Designing a two-helix minibinder against tRNA-specific adenosine deaminase

The target was a bacterial tRNA-specific adenosine deaminase, an enzyme that converts adenosine to inosine in tRNA; the sequence used may be one domain of it. The binder was a 64-residue minibinder.

Target sequence: MQFDDRYFMREAIREGRKALQNGDVPVGAVVVLDARIIGRGHNQVELLKDPTAHAEMIAITSACATVGEKWLYDATLYVTVEPCSMCAGASVLARLKRLVYGVQDIKTGAHSSLFNLLNDPRLNHQIEVTPGVARDECAALMLEFFQSLRQKNDK
Starting binder sequence: MPRRRFEDLSPEEQELRRRIVRAIREVAREYAGYEFDDEINFEDEEIYESLINFLYSILERHFQ

Co-folded model of the target and the binder:
């Protein structure tokens, strides 16, 4: 049985939903190698009071620990929102093969919105990027954040 | 990868988009004091994408 990009993006969405319980913006990520999830992460910026605790950073760290390597050459990162410049740089450093994201981040995105860091030919590694996978579901995840704020404020 | 037109989506996908647009209107009203035109054609893919980008801009401005 073969799992597609939408399947793994739904796994990233499931990870991102975990951030809601901590008041964090619900961004989720998974790293996949050979059709297996080898790393998972969700945004923990508010939980940890750490501006670098992005879903992608946590998922890449987890994946490297799982395989026991610093480079993830054949792995794909799935993330519910376009990565910022920090996470795009981390993805290049990790030598990821592909990156798949859902919704664009117009203000800080580092693929097509603000920068073009993931596949800049001046770097010694480029990543194949697939945007817009499960975009509606990723947008719905962000809306869950606003729903959670209303429920807390209604009482 | 080409984006599918609204009429080519399944009924479930179409309903999800309607709920998303409705929720974006509520977020726009609450956080930006803005009311979208009732006749906004969210079935147009470019217009729908702009609504999604607007949602994310609110999130970044207020929560990031």
């Amino acid at each position: 049985m073969q799992f597609d990009d939408r399947y793994f993006m739904r796994e990233a969405i499931r990870e991102g939903r975990k951030a809601l319980q901590n008041g964090d913006v619900p961004v989720g990520a998974v790293v996949v190698l050979d059709a297996r999830i080898i790393g998972r992460g969700h945004n923990q910026v508010e939980l940890l009071k750490d501006p670098t605790a992005h879903a992608e950073m946590i998922a890449i760290t987890s994946a490297c620990a799982t395989v026991g390597e610093k480079w993830l050459y054949d792995a794909t990162l799935y993330v519910t929102v376009e990565p910022c410049s920090m996470c795009a740089g981390a993805s290049v450093l990790a030598r990821l093969k592909r990156l798949v994201y859902g919704v664009q981040d117009i203000k800080t995105g580092a693929h097509s919105s603000l920068f073009n860091l993931l596949n800049d030919p001046r770097l010694n590694h480029q990543i194949e990027v697939t945007p817009g996978v499960a975009r509606d579901e990723c947008a719905a995840l962000m809306l869950e954040f606003f729903q959670s704020l209303r429920q807390k404020n209604d009482k | 990868m080409p984006r599918r037109r609204f009429e080519d989506l399944s009924p479930e996908e179409q309903e999800l988009r309607r709920r998303i647009v409705r929720a974006i209107r509520e977020v726009a009203r609450e956080y930006a004091g803005y009311e979208f035109d009732d006749e906004i054609n969210f079935e147009d893919e470019e217009i729908y994408e702009s609504l999604i980008n607007f949602l994310y801009s609110i999130l970044e401005r207020h929560f990031q």

Nobody has measured how tightly any of these designs binds; the structures and the outcomes alike are computed predictions.

The site on the target was largely helical. Its center was greasy, with Ala139, Ala140, Met142, Leu143, Phe145, Phe146 and Leu149. Charged residues lay around it: Arg135, Asp136 and Glu137 toward one end, Arg150 toward the other. Loops carrying Val25, Val81, Gly132 and the stretch from Val103 to Thr108 completed the surface.

The binder met this site with two helices and a short N-terminal loop. On helix 1, Ile20, Ala23, Ile24, Val27 and Tyr31 lay against the target's greasy center, while Arg17 paired with the target's Asp136, and Glu26 and Glu30 with its Arg150. On helix 2, Ile52, Leu55, Tyr56, Ile58, Leu59 and Phe63 covered more of the greasy surface, Glu45 paired with the target's Arg135, and Tyr48 hydrogen-bonded to its Asp136. Each design below carried several edits and was compared with the parent, the best design up to that point.

Introduce R17T/V27F, both on helix 1, and what you got was a large predicted decline in binding. In the parent, the binder's Arg17 formed a salt bridge with the target's Asp136, though it also sat near the like-charged Arg135. Val27 packed against the target's Phe146. The model found no dependable placement for the new design, so there were no new contacts to compare. Threonine has no charge to offer Asp136, and phenylalanine is much bulkier than valine; either could have contributed. The parent stayed as it was.

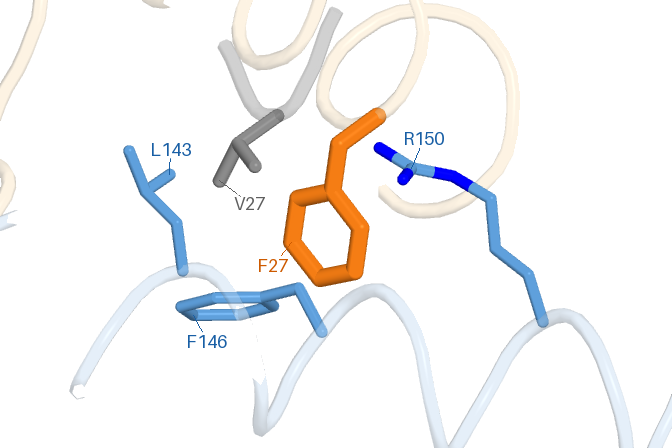
Close-up of V27F, laid onto the earlier design's pose, with the old side chain in gray, the new one in orange and the target's Leu143, Phe146 and Arg150 in blue. In every panel, a dashed line is a polar contact in that particular model; the description keeps to bonds found in a majority of the models.

When introduced into this binder, E45W/N53W was predicted to impair binding to the target severely. Both positions are on helix 2. The binder's Glu45 had made a salt bridge with the target's Arg135, and Asn53 had rested on the target's Ile106, in a loop. No trustworthy pose came out for the tryptophan pair. A plausible reason is that one edit removed a charge partner for Arg135 while both added large side chains. The parent was kept.

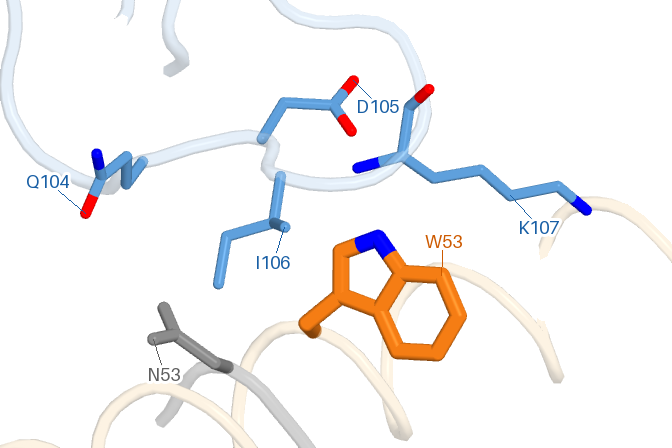
Close-up of N53W near the target's Gln104, Asp105, Ile106 and Lys107.

Binding was evaluated for Y48F/L55F, which by prediction hurt it badly. The binder's Tyr48, on helix 2, had both packed on the target's Asp136 and hydrogen-bonded to it. Leu55, further along the helix, had packed on the target's Leu143 and Phe146. The modelled complex was again too uncertain to read. Phenylalanine lacks tyrosine's hydroxyl and so could not have kept that side-chain hydrogen bond, while at position 55 it is bulkier than leucine. The two effects could not be separated, and the parent remained.

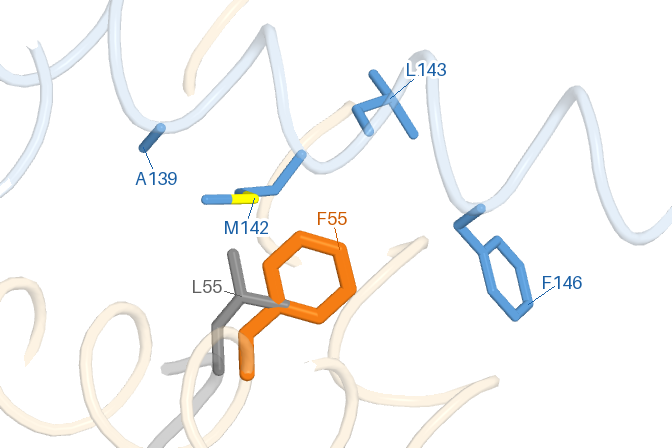
Close-up of L55F near the target's Ala139, Met142, Leu143 and Phe146.

Should the binder carry R3Y/N53S, its affinity for the target was predicted to rise, by a clear margin. Arg3, in the N-terminal loop, had sat near the target's Arg135, positive against positive. Tyr3 instead packed on the target's Gly132 and Arg135. Ser53 kept the contact with the target's Ile106. The binder's Tyr48 and Ile52 also came to rest on Arg135, while Arg17 lost its packing on Asp136. Replacing a like charge with an aromatic ring probably helped, though the edits were not tested apart. Both were carried forward in the new parent.

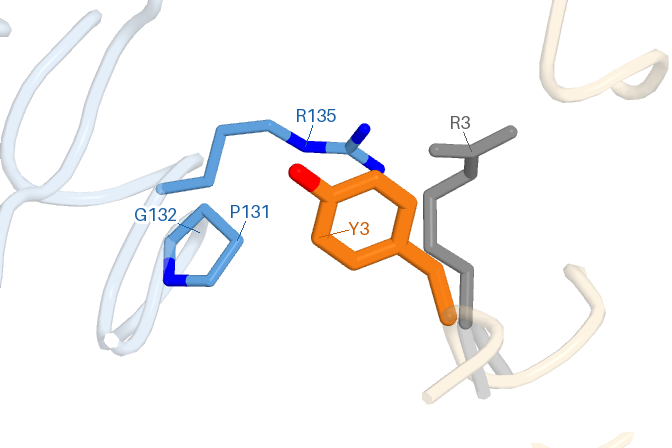
Close-up of R3Y near the target's Pro131, Gly132 and Arg135.

When V27A/E30Y was introduced into the parent, binding to the target was predicted to decline steeply. On helix 1, the binder's Val27 had packed on the target's Phe146, and Glu30 had formed a salt bridge with the target's Arg150. The prediction gave no reliable pose, so what the new residues touched is unknown. Alanine offers less greasy surface than valine, and tyrosine cannot supply glutamate's negative charge. Either loss might explain the result. Neither edit was kept.

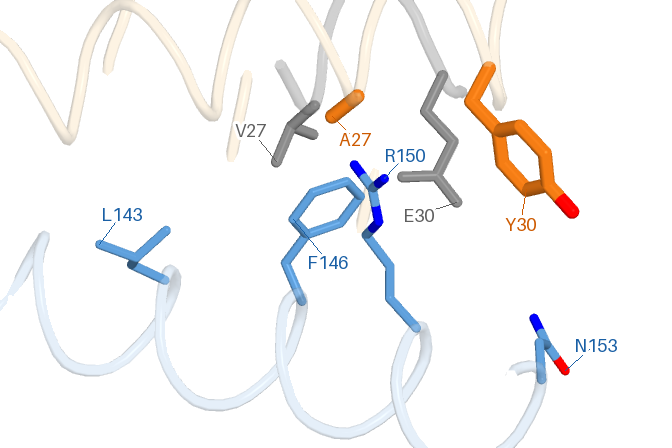
Close-up of V27A and E30Y near the target's Leu143, Phe146, Arg150 and Asn153.

Within the binder, the E49D/S50E/Y56M change was predicted to increase affinity for the target, again clearly. All three positions are on helix 2. Asp49 kept the salt bridge with the target's Arg135, and residue 50 had no steady contact before or after. Tyr56 had packed on the target's Val81, Asp105 and Met142; Met56 held Val81 and Met142 but exchanged Asp105 for Val103. A flexible, greasy side chain plausibly suits that mostly nonpolar pocket, although the credit cannot be assigned to one edit. All three joined the parent.

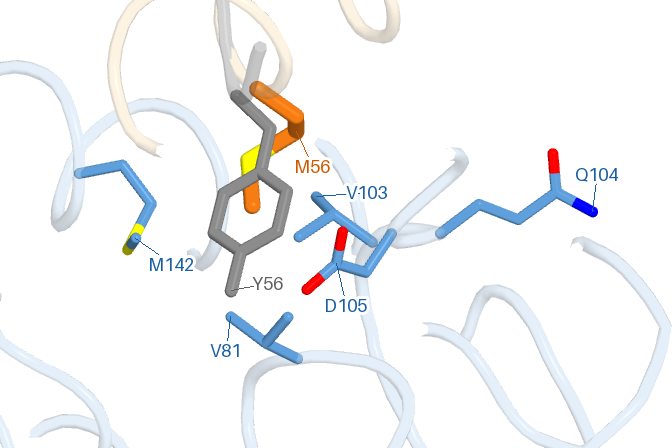
Close-up of Y56M near the target's Val81, Val103, Gln104, Asp105 and Met142.

Introduce E45I/F63D and the forecast was a large decline in binding. At position 45 on helix 2, isoleucine still packed on the target's Arg135 but gave up the salt bridge. Near the end of the same helix, Phe63 had packed on the target's Phe145, Phe146 and Leu149; Asp63 lost all three and lay near the target's Glu46, another negative charge. New packing by the binder's Tyr31 and Ile52 did not make up for this. Putting a charge where an aromatic ring had met greasy residues is a likely part of the cause. The parent was unchanged.

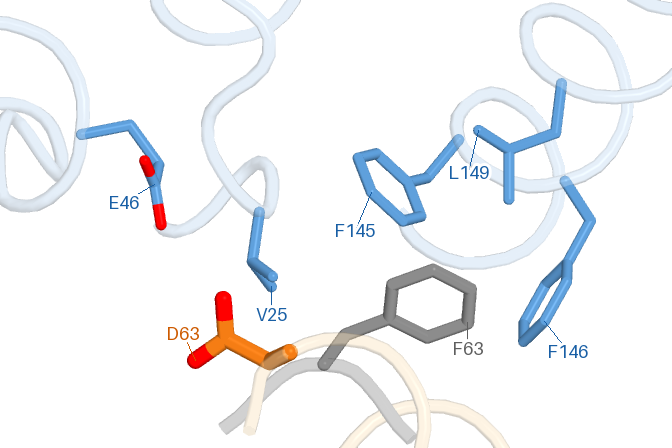
Close-up of F63D near the target's Val25, Glu46, Phe145, Phe146 and Leu149.

When introduced into this binder, Y31T/I58G was predicted to weaken binding to the target greatly. Both the binder's Tyr31, on helix 1, and its Ile58, on helix 2, had packed on the target's Phe146. Thr31 kept some packing there, but Gly58 made only marginal contact. The binder's Phe63 also left Phe146 for the target's Val25, and Ile24 lost Leu143. The simplest reading is that two smaller side chains left Phe146 poorly covered. The edits were dropped.

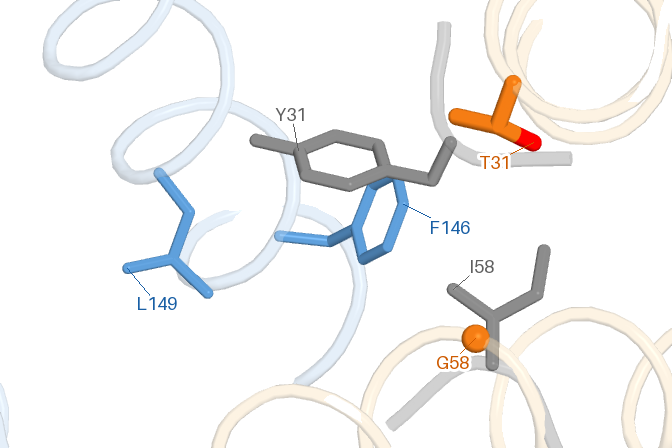
Close-up of Y31T and I58G near the target's Phe146 and Leu149.

Binding was evaluated for Y3L/R17N/I58V, and the prediction was that it suffered heavily. In the parent, the binder's Tyr3 packed on the target's Gly132 and Arg135, Arg17 paired with Asp136, and Ile58 packed on Phe146. The replacements could not be placed with confidence. Leucine lacks an aromatic ring, asparagine lacks arginine's charge, and valine is only slightly smaller than isoleucine, so the first two edits look the likelier causes. That remains a guess, and the parent stood.

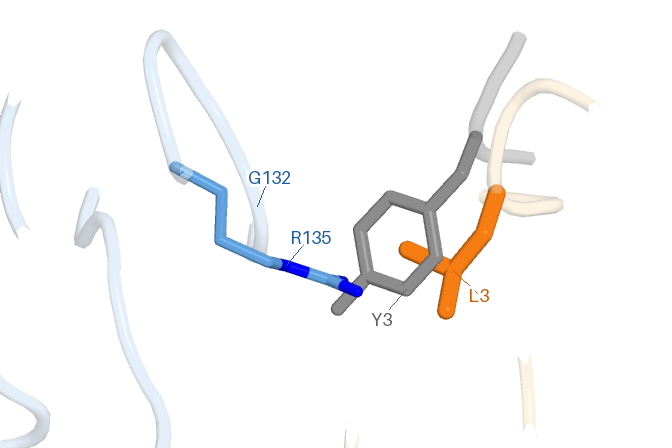
Close-up of Y3L near the target's Gly132 and Arg135.

Should the binder carry V27I/I52L, its affinity for the target was expected to hold about steady. Ile27, on helix 1, packed on the target's Phe146 just as Val27 had. On helix 2, Ile52 had touched the target's Val103, whereas Leu52 packed on Arg135. The binder's Ile20 lost Ala140 and Ile24 lost Leu143. Both edits swapped one greasy side chain for another of similar character, which fits a small net effect. With no predicted gain, the parent was retained.

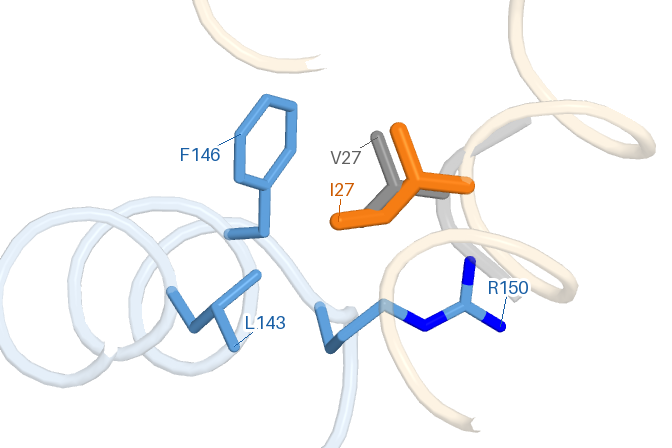
Close-up of V27I near the target's Leu143, Phe146 and Arg150.

When Y3R/D49E/L59A was introduced into the parent, binding to the target was predicted to decline plainly. Arg3 returned a positive charge to the neighborhood of the target's Arg135 and lost the tyrosine's packing. Glu49 kept its salt bridge with that same arginine. On helix 2, Leu59 had packed on the target's Met142, Phe145 and Phe146; Ala59 reached only Phe146. The renewed like charge and the smaller side chain at 59 are both reasonable suspects. The parent was left alone.

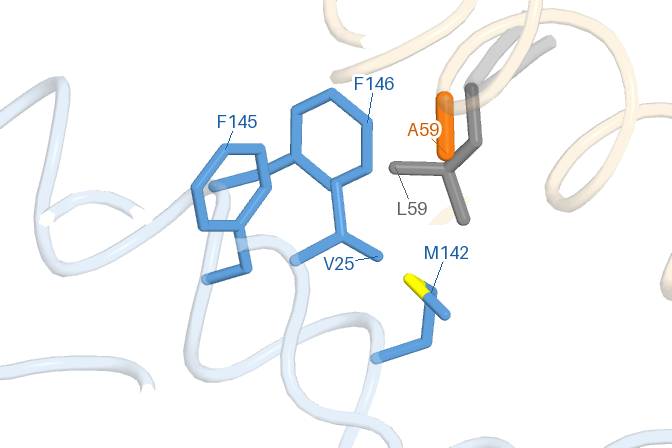
Close-up of L59A near the target's Val25, Met142, Phe145 and Phe146.

Within the binder, the Y3H/Y48M/I58S change was predicted to cut affinity for the target sharply. His3 kept the loop's packing on the target's Gly132 and Arg135. Met48, however, had only a faint contact with Arg135 and Asp136 and no longer hydrogen-bonded to the latter, and Ser58 had no steady contact where Ile58 had packed on Phe146. Elsewhere, the binder's Glu13 gained a salt bridge with the target's Arg6, and the backbone of Glu45 a hydrogen bond to Arg135. The losses at 48 and 58 probably outweighed these gains. Nothing was carried forward.

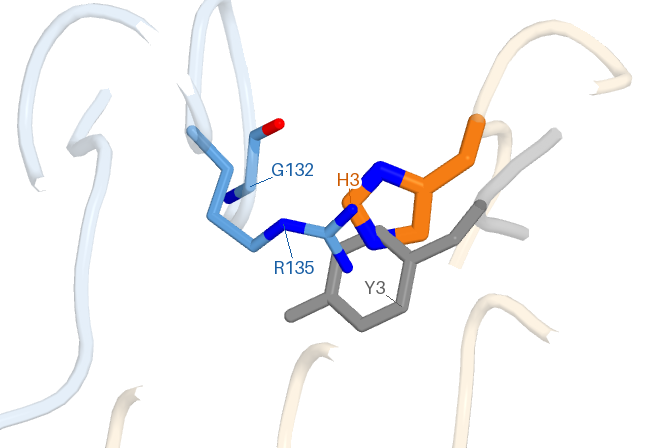
Close-up of Y3H near the target's Gly132 and Arg135.

Introduce Y3R/M56Y/L59A and what you got was, by prediction, a severe decline in binding. Arg3 again faced the target's Arg135 with like charge. Tyr56 regained Asp105 and gave up Val103, while still touching Val81 and Met142. Ala59 packed on Val25 and Phe146 but lost Met142 and Phe145. The side chain of the binder's Ser53 gained a hydrogen bond to the backbone of the target's Ile106, yet Leu16, Ile20 and Ile24 each lost a contact. Reduced greasy cover at 59 may have contributed. The parent kept Tyr3, Met56 and Leu59.

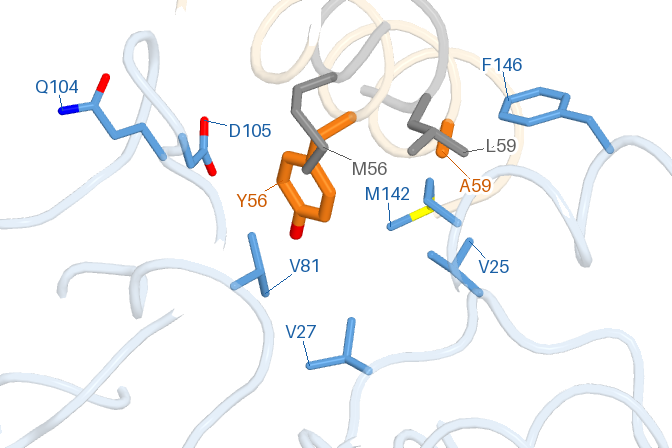
Close-up of M56Y and L59A near the target's Val25, Val27, Val81, Gln104, Asp105, Met142 and Phe146.

When introduced into this binder, M1I/E30L/L55Q was predicted to impair binding to the target strongly. Residue 1, in the N-terminal loop, moved its packing from the target's Thr130 to Pro131. On helix 1, Leu30 barely reached Arg150, which Glu30 had held by a salt bridge. On helix 2, Gln55 stayed on Leu143 but lost Phe146. Losing a charge pair and placing a polar group against greasy residues both look unfavorable. The three edits were set aside together.

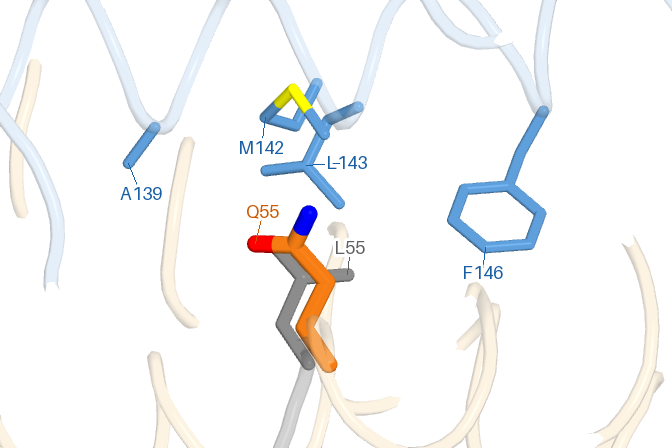
Close-up of L55Q near the target's Ala139, Met142, Leu143 and Phe146.

Binding was evaluated for L16E/D49T, which was predicted neither to help nor to hurt it appreciably. On helix 1, Leu16 had packed on the target's Asp136; Glu16 had only a slight contact with Ala140. On helix 2, Thr49 replaced Asp49's salt bridge to Arg135 with a hydrogen bond. The binder's Arg17 and Ile52 gained packing on Asp136 and Arg135, respectively, while Ile20 lost Ala139. Retaining a polar link to Arg135 may have softened the loss of charge. The parent did not change.

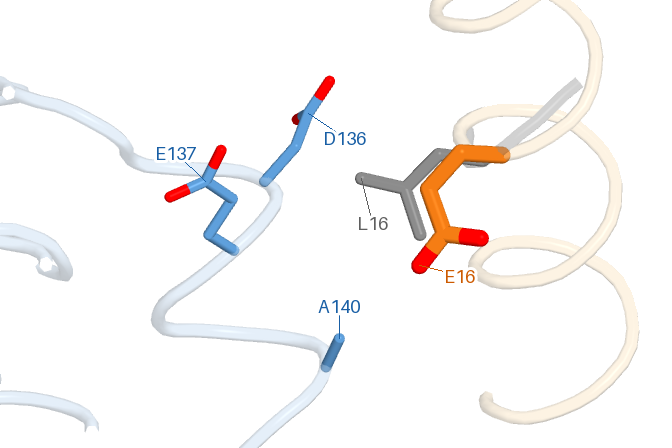
Close-up of L16E near the target's Asp136, Glu137 and Ala140.

Should the binder carry I52L/L59I, the prediction was that its affinity for the target would rise clearly. On helix 2, Leu52 moved from the target's Val103 to Arg135, as it had alongside V27I, a pairing predicted to be neutral. Ile59 kept Met142 and Phe146, gained Val25 and lost Phe145. Isoleucine is as greasy as leucine but differently branched, and may simply have fitted better here. Even so, the contacts do not settle which edit mattered. Both entered the parent.

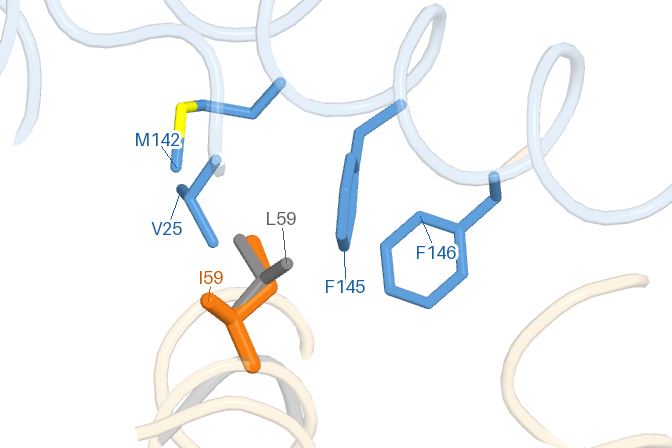
Close-up of L59I near the target's Val25, Met142, Phe145 and Phe146.

When Y48R/S53N/E60K was introduced into the parent, binding to the target was predicted to fall dramatically. On helix 2, the binder's Tyr48 had packed on the target's Arg135 and Asp136 and hydrogen-bonded to Asp136. Ser53 had only grazed Ile106, and Glu60 had packed on Lys107 while sitting near the like-charged Asp105. No usable pose emerged. Arginine at 48 would put a positive charge near Arg135, and lysine at 60 would do the same near Lys107, so repulsion is a plausible cause. The parent was not altered.

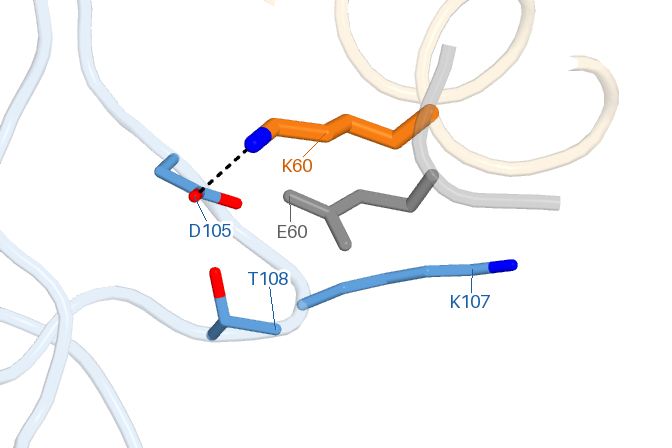
Close-up of E60K near the target's Asp105, Lys107 and Thr108.

The best design overall therefore carried R3Y/E49D/S50E/I52L/N53S/Y56M/L59I relative to the start, and was predicted to bind far better than it.

Final binder sequence: MPYRRFEDLSPEEQELRRRIVRAIREVAREYAGYEFDDEINFEDEEIYDELLSFLMSIIERHFQ

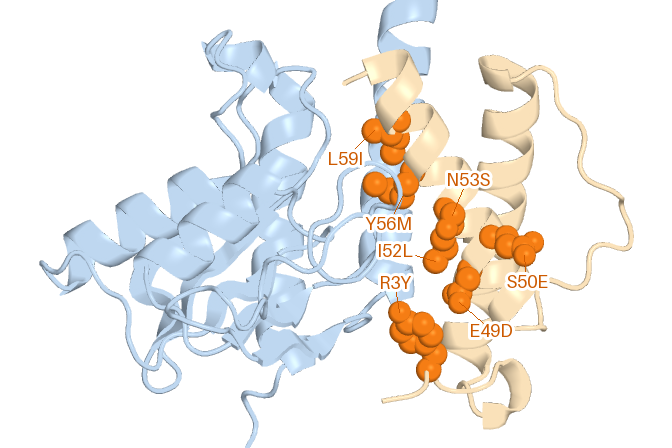
The whole final complex, with the target in pale blue, the binder in pale orange and the side chains that differ from the start shown as orange spheres.

Because every design combined edits, these lessons are what the predictions favor, not proof about single residues. The target's greasy center, around Met142, Leu143 and Phe146, appears to want nonpolar side chains from binder positions 20, 24, 27, 55, 58, 59 and 63. Valine or isoleucine was tolerated at 27, and isoleucine at 59 was part of a gain; alanine at 59 and polar or very small residues at 55, 58 and 63 appeared only in losing designs. Bulk is not a safe substitute, since phenylalanine at 27 or 55 also came with large losses. Methionine at 56 suited the pocket by Val81, Val103 and Met142. At the charged end, the predictions favor tyrosine at 3 and 48, arginine at 17 facing Asp136, and glutamate at 45 facing Arg135. Position 49 was more forgiving, as long as it could still pair or hydrogen-bond with Arg135, and position 16 tolerated a change. Glutamate at 30 is best kept opposite Arg150. What to avoid is extra positive charge beside Arg135, negative charge among the phenylalanines, and the loss of several anchoring contacts at once.